# Mutating a nanobody against a plasmid stabilization protein

The target is a plasmid stabilization protein from Bacteroidota.

Target sequence: MGKKIIWSSNALEQLEDIHFYILFESKSIQVADKVVDKIFDSTEILKSKPEIYKLDPKKDNNDGSFRVYFVYDYMISYRITPENIQILRIRHTSRKPKNF

Starting nanobody, numbered sequentially along the chain: EVQLVESGGGVVQPGGSLRLSCAASGFTSSIPSMYWYRQAAGIERELIASILRRGATIYVDSVKGRFTISRDNSENTMYLQMNSLRAEDTGLYYCAALELYFEGGIPRLRNYWGQGTLVTVSS

Backbone model:
């Protein structure tokens, strides 16, 4: 049985901010929806392959549970627990998305 | 069911003012981020002003300093005060809202739209 994906309130707020930022910069709700949906869908693989992505290099004393990956220019940080995958944070890696 | 109903459009001379309203109903959770869009004939809708869930307001450059977005949470109503109107402000003005919801435990964002209210700026 695969693990459940749990989104932190911080990550959900960041995702809403990302949607607005893309909408504002691209002037296209379709582009904003597409990017956000890609980020949502990217978490699905973690249910079956939670250790597929690299360890978070910024996490002191990382026991292998804190990991990061990228979708477009967004870094997604997550944590593996015995029962769940926790989406902790989504952050833009530069000030402006390049693929819009 | 979520509904957004715009009002306050009309015909005004250049330099005039209008105040648009968007009455929102049917949201089941926290107050969403809300937006004003406008659409001139033959052109895609453009975002012009935003009031985010947490209250921050953001404007595109073409309306900054002339338009003011606000929200009365006790009345579930968003407003757009439009001053110093120009001919290029003519168009259909839409209210929109972005709601976060969960579908089978997966977060999704859904956009809701009003019907639009017409603003005509002509001499």
């Amino acid at each position: 049985m695969g693990k459940k994906i749990i989104w932190s309130s911080n990550a959900l707020e960041q995702l809403e901010d990302i949607h607005f930022y893309i909408l504002f910069e691209s002037k296209s709700i379709q582009v904003a929806d597409k990017v956000v949906d890609k980020i949502f869908d990217s978490t699905e693989i973690l249910k079956s392959k939670p250790e597929i992505y690299k360890l978070d290099p910024k996490k002191d004393n990382n026991d292998g549970s804190f990991r990061v990956y990228f979708v477009y220019d967004y870094m997604i940080s997550y944590r593996i627990t015995p029962e769940n995958i926790q989406i902790l944070r989504i952050r833009h890696t530069s000030r402006k998305p390049k693929n819009f | 069911e979520v509904q957004l109903v715009e009002s306050g459009g009309g015909v005004v001379q250049p330099g005039g003012s209008l105040r648009l309203s968007c009455a929102a109903s049917g949201f089941t959770s926290s107050i969403p981020s809300m937006y004003w869009y406008r659409q001139a004939a033959g052109i895609e809708r453009e975002l012009i002003a935003s009031i985010l869930r947490r209250g921050a307001t953001i404007y595109v450059d073409s309306v900054k300093g002339r338009f003011t977005i606000s929200r009365d949470n006790s009345e579930n109503t968003m407003y757009l005060q439009m001053n110093s109107l120009r001919a290029e402000d003519t168009g259909l003005y839409y209210c929109a809202a972005l709601e976060l919801y969960f579908e089978g435990g997966i977060p999704r964002l859904r956009n809701y739209w009003g019907q639009g209210t017409l603003v005509t700026v002509s001499s």

Every structure and binding effect here comes from computation, and none from measurement.

## His53, Asn54 and Leu58

Our first mutant nanobody has histidine in place of Arg53, asparagine in place of Arg54 and leucine in place of Ile58, and is predicted to bind far more weakly. In the starting design, our baseline, these CDR2 arginines form salt bridges with the target's Glu16 and Asp17, while Ile58 rests on its Phe20 and Phe24. Losing positive charge may matter, but the mutant cannot be placed reliably.

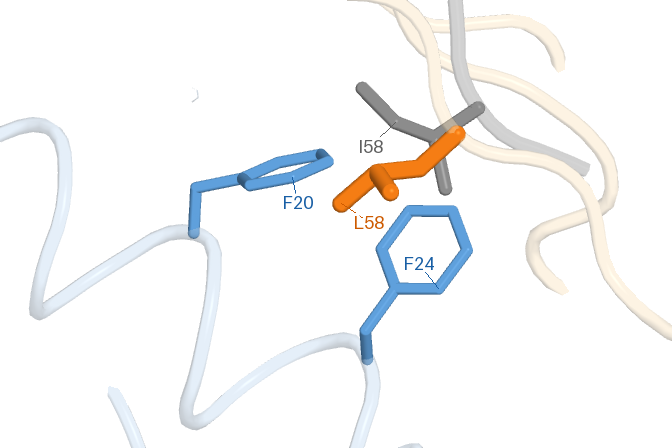
Leucine (orange) in place of Ile58 (gray), with target Phe20 and Phe24 (blue). Each close-up shows one of several predicted models, with close polar atoms joined by dashes; the text counts only contacts that most of the models share.

## Lys53, His54 and Tyr109

Lysine in place of Arg53, histidine in place of Arg54 and tyrosine in place of Leu109 are predicted to be very harmful. Both arginines change again, along with a CDR3 leucine lying against target His19, Val36 and Phe40. With no dependable pose, the cause stays open.

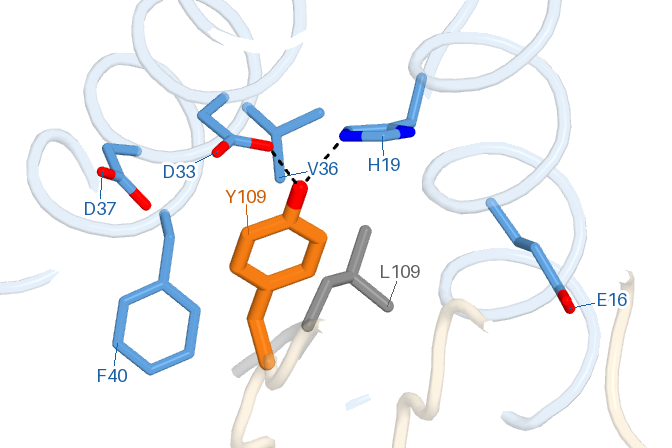
Tyrosine in place of Leu109, near target His19, Val36 and Phe40.

## Gln33, Tyr54, Lys58 and Trp59

Glutamine in place of Ser33, tyrosine in place of Arg54, lysine in place of Ile58 and tryptophan in place of Tyr59 are predicted to strengthen binding, and become the baseline. Where serine had no stable partner, Gln33 in CDR1 hydrogen-bonds to target His19 and meets Phe20. Tyr54 trades the salt bridge for packing against target Glu13. Lys58 keeps both target phenylalanines, and Trp59 only grazes Phe24. Binder Tyr35 loses Phe20, while Pro32 and Ser50 gain contacts. We cannot credit any mutation alone.

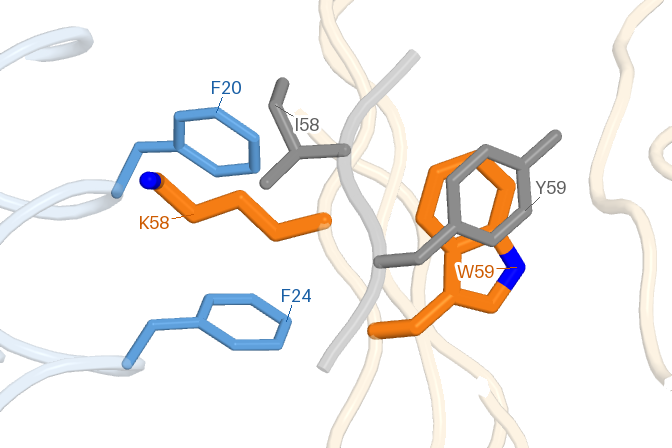
The Lys58 and Trp59 mutations, with target Phe20 and Phe24.

## Tyr98

Now take tyrosine in place of Leu98, which is predicted to weaken binding sharply. This CDR3 leucine sits against target His19. A larger ring may not fit there, though the mutant's placement is too uncertain to tell.

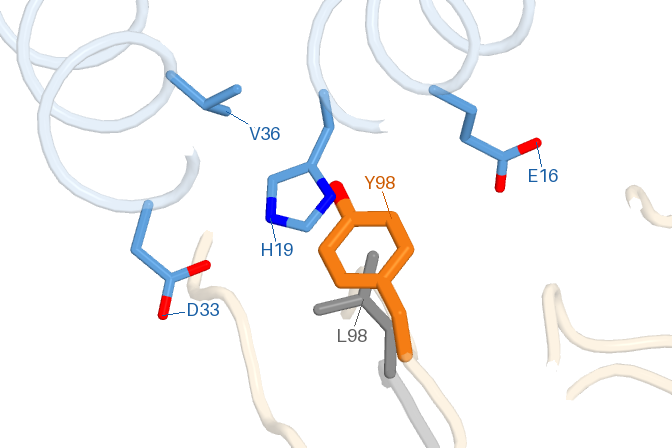
Tyrosine in place of Leu98, near target His19 and Asp33.

## Arg32, Tyr50, Met56 and Phe57

Arginine in place of Pro32, tyrosine in place of Ser50, methionine in place of Ala56 and phenylalanine in place of Thr57 are predicted to be very harmful. Pro32 contacts target Glu16, and the others lie around its Phe20. Every replacement is larger, suggesting crowding, but no credible pose emerges.

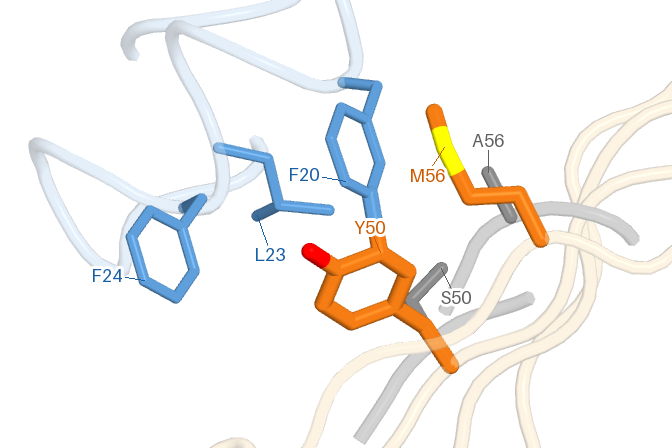
The Tyr50 and Met56 mutations, with target Phe20, Leu23 and Phe24.

## Glu50, Gln53 and Tyr100

With glutamate in place of Ser50, glutamine in place of Arg53 and tyrosine in place of Leu100, binding is predicted to weaken greatly. We have added charge beside target Phe20 and Phe24, removed it opposite Glu16, and added bulk by Leu12 and Phe40. Any of these could hurt, and the new contacts are unknown.

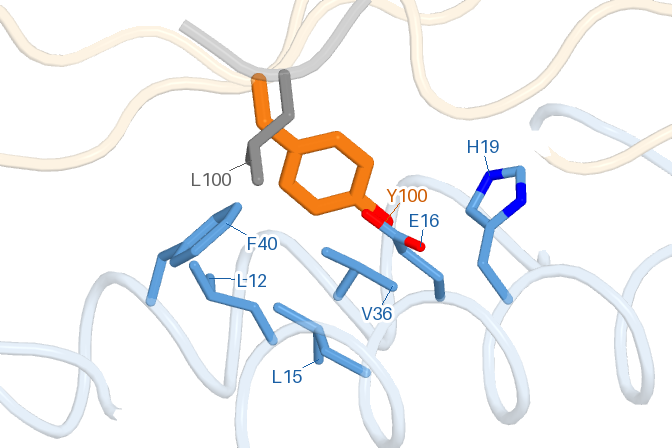
Tyrosine in place of Leu100, near target Leu12 and Phe40.

## Lys35, Val52 and Pro100

Lysine in place of Tyr35, valine in place of Leu52 and proline in place of Leu100 are predicted to do great harm. The originals cover nonpolar target residues, including Leu23, Phe20 and Leu12. That cover may suffer, but we have no trustworthy pose to check.

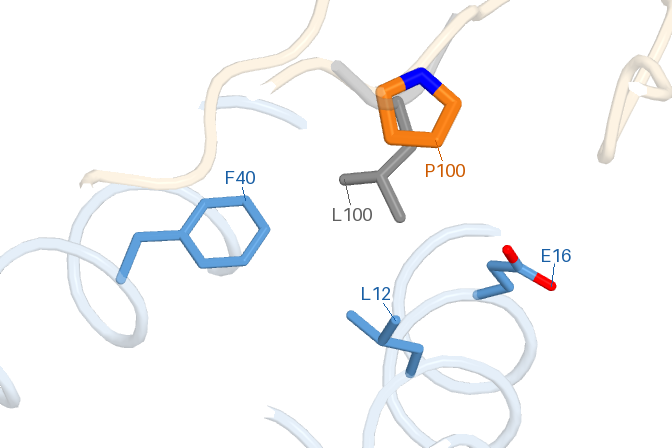
Proline in place of Leu100, overlaid on the baseline pose, with target Leu12 and Phe40.

## Thr98, Val106 and Gln109

Threonine in place of Leu98, valine in place of Ile106 and glutamine in place of Leu109 are predicted to weaken binding severely. The leucines meet target His19 and Val36, where polar replacements plausibly pack less well. Again, the mutant's position is unresolved.

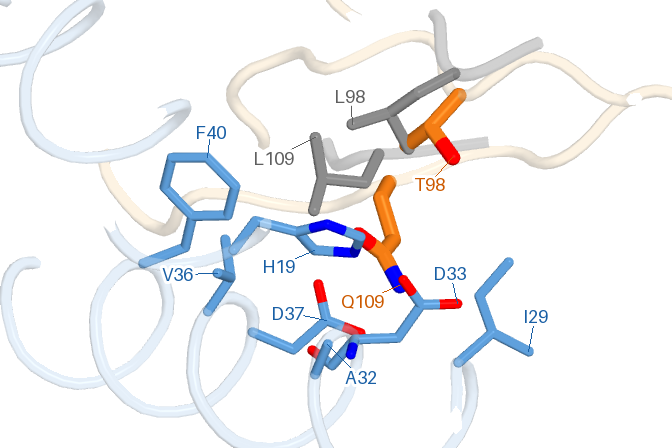
The Gln109 and Thr98 mutations, overlaid on the baseline pose, with target His19 and Val36.

## Leu106

Leucine in place of Ile106 is predicted to be helpful, and joins the baseline. The isoleucine in CDR3 brushes target Glu44, and leucine also skims Phe40, Asp41 and Thr43. Such faint contacts do not explain the gain.

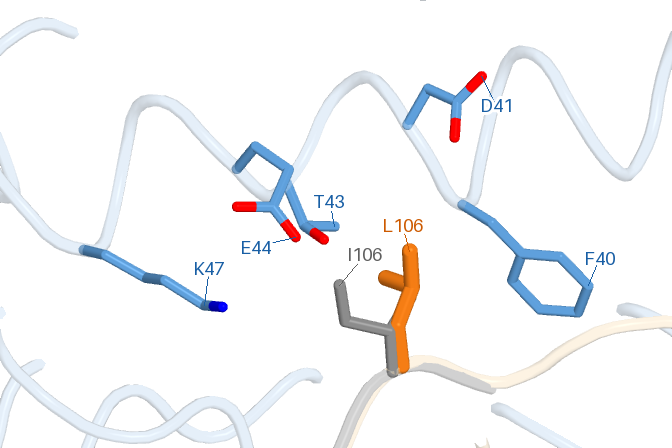
Leucine in place of Ile106, near target Phe40, Asp41, Thr43 and Glu44.

## Ala32, Tyr59 and Ile109

Alanine in place of Pro32, tyrosine in place of Trp59 and isoleucine in place of Leu109 are predicted to strengthen binding, and we carry them forward. Their target partners stay the same: Glu16 for Ala32, Phe24 faintly for the restored Tyr59, and Asp33, Val36 and Phe40 for Ile109. So the contacts offer no explanation.

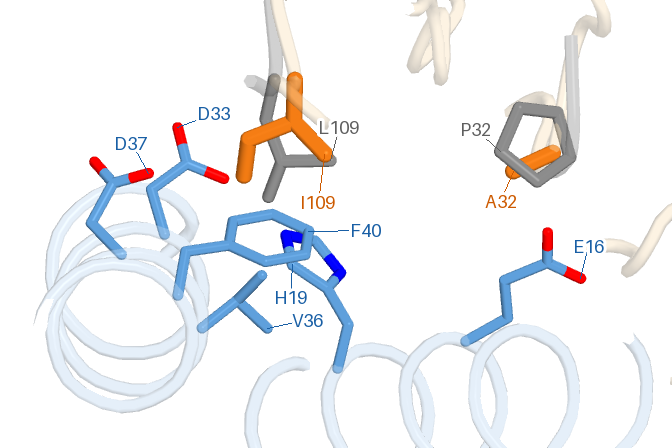
The Ile109 and Ala32 mutations, with target Glu16, Asp33, Val36 and Phe40.

## Ile33

Isoleucine in place of Gln33 is predicted to be very harmful. It still touches target His19 and Phe20, but its side chain cannot hydrogen-bond. Nearby, binder Tyr54 gains a hydrogen bond to target Asp17, while Leu52 loses that partner. This single mutation suggests that glutamine's bond to His19 matters.

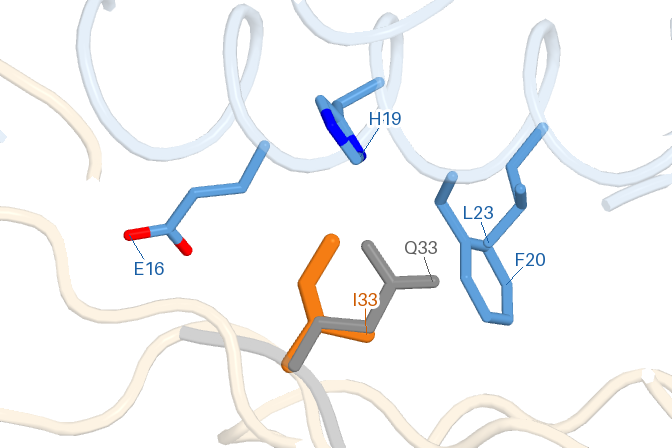
Isoleucine in place of Gln33, near target His19 and Phe20.

## Lys52, Asn58, Ile100 and Pro109

Lysine in place of Leu52, asparagine in place of Lys58, isoleucine in place of Leu100 and proline in place of Ile109 are predicted to weaken binding greatly. Notice that salt bridges appear, from Lys52 to target Asp17 and from binder Arg108 to target Asp37. They may be outweighed by lost packing on target Leu12 and Glu13, or by proline constraining CDR3.

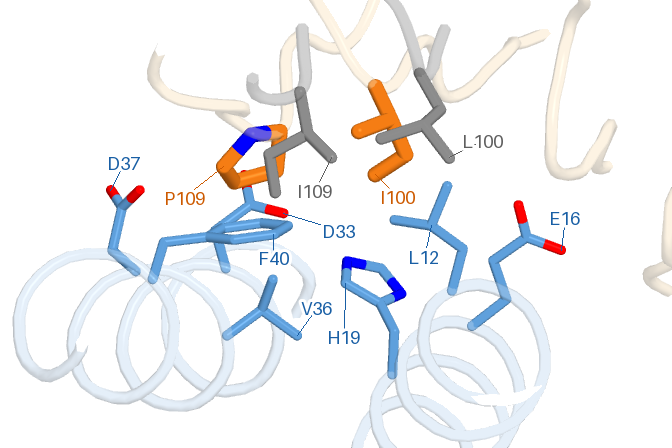
The Pro109 and Ile100 mutations, with target Leu12, Val36 and Phe40.

## Leu33, Glu54 and Trp106

Leucine in place of Gln33, glutamate in place of Tyr54 and tryptophan in place of Leu106 are predicted to be highly harmful. Trp106 settles against target Glu44 and Lys47, but the hydrogen bond to target His19 disappears. Glu54 also brings negative charge beside target Glu16 and Asp17, which probably repel it.

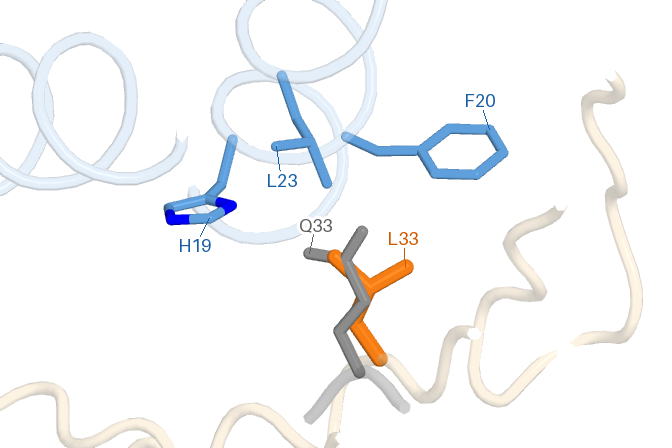
Leucine in place of Gln33, near target His19, Phe20 and Leu23.

## Thr98

On its own, threonine in place of Leu98 is predicted to weaken binding sharply. It still reaches target His19, but binder Ser50 and Leu100 lose target Phe20 and Leu12, respectively. Perhaps leucine helps seat the wider interface.

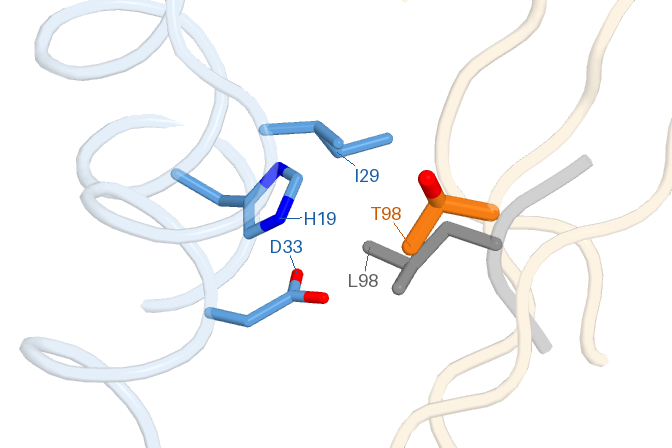
Threonine in place of Leu98, near target His19, Ile29 and Asp33.

## Asp50, Phe54, Gly98 and Val106

Aspartate in place of Ser50, phenylalanine in place of Tyr54, glycine in place of Leu98 and valine in place of Leu106 are predicted to do great harm. Glycine gives up target His19, and binder Ile109 now meets that histidine instead of target Asp33 and Val36. Asp50 puts charge against the target's Phe20 and Phe24. Either change could outweigh the contacts gained elsewhere.

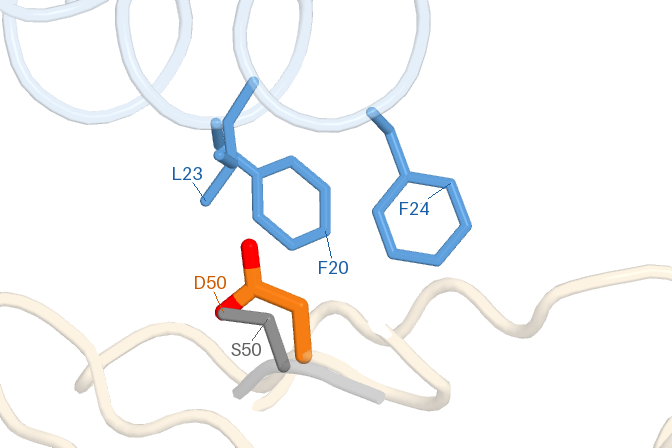
Aspartate in place of Ser50, near target Phe20 and Phe24.

## Val50

With valine in place of Ser50, binding is predicted to weaken greatly. Valine keeps target Phe20 but loses Phe24, and binder Leu52 leaves target Asp17. Even beside aromatic rings, a more hydrophobic residue need not help, possibly because space is tight.

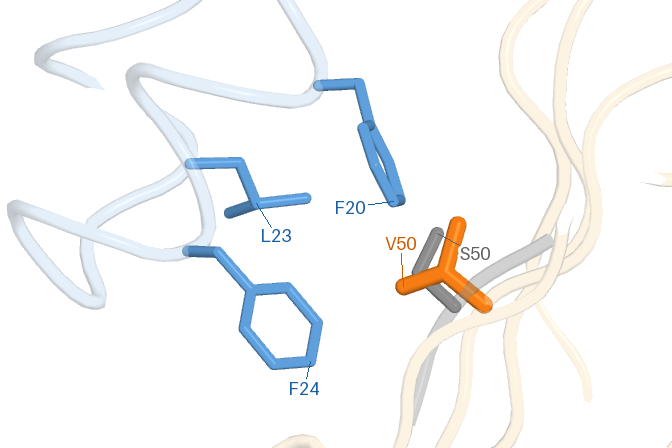
Valine in place of Ser50, near target Phe20 and Phe24.

## Ile52

Isoleucine in place of Leu52 is predicted to be harmful, though less drastically. Contact with target Phe20 survives, but contact with Asp17 does not. Branching nearer the backbone may keep the side chain from spanning both.

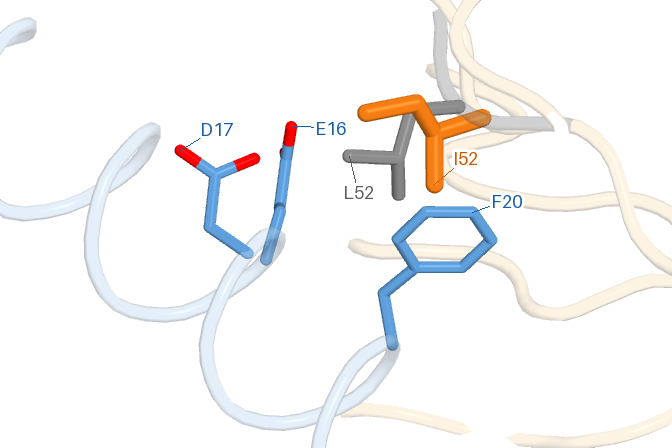
Isoleucine in place of Leu52, near target Asp17 and Phe20.

## Met33, Ser54, Asn58 and Leu109

Methionine in place of Gln33, serine in place of Tyr54, asparagine in place of Lys58 and leucine in place of Ile109 are predicted to weaken binding severely. Met33 lies against target Phe20 and Leu23 without the hydrogen bond to His19, and Ser54 falls short of target Glu13. New packing elsewhere apparently cannot compensate.

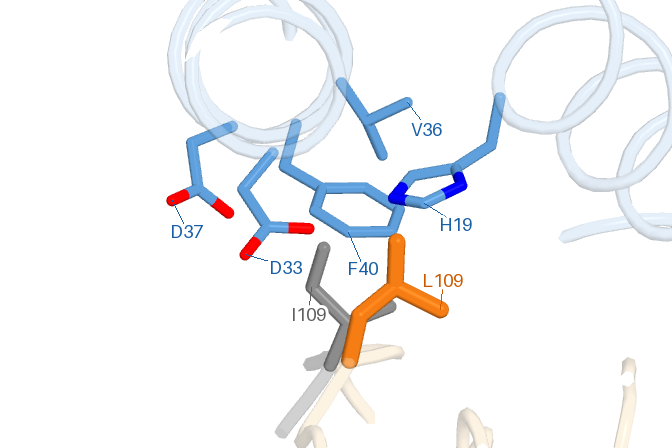
Leucine in place of Ile109, near target His19, Val36 and Phe40.

## Ala32, Gln33, Tyr54, Lys58, Leu106 and Ile109 together

Our best design carries these mutations. It is predicted to bind far more strongly than the start, with moderate confidence in its modelled interface.

Final nanobody: EVQLVESGGGVVQPGGSLRLSCAASGFTSSIAQMYWYRQAAGIERELIASILRYGATKYVDSVKGRFTISRDNSENTMYLQMNSLRAEDTGLYYCAALELYFEGGLPRIRNYWGQGTLVTVSS

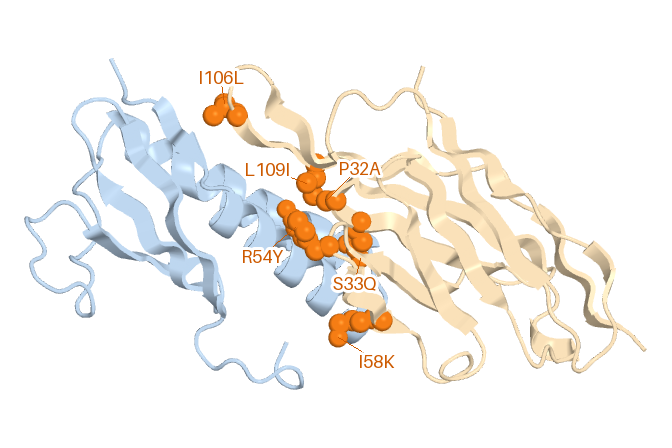
The final complex, with the target pale blue, the binder pale orange and the changed side chains as orange spheres.

So what does this target want? The predictions favor close packing around its His19, Phe20, Leu23 and Phe24. On the binder, that means a hydrogen-bonding glutamine at 33, a small serine at 50 and leucines at 52 and 98, each supported by single mutations, with Tyr35, Leu47 and Lys58 alongside. Binder Arg53 pairs with target Glu16, and Tyr54 covers target Glu13. In CDR3, nonpolar Leu100, Pro107 and Ile109 cover the target's Trp7, Leu12, Val36 and Phe40, Asn111 hydrogen-bonds to its Asp33, and leucine is preferred to isoleucine at 106.

The predictions disfavor nonpolar replacements at binder position 33, larger or charged residues at 50, and every tested replacement for Leu98. Less certainly, because these changes came with others, they also disfavor losing Arg53, an acid at 54, and proline at 100 or 109.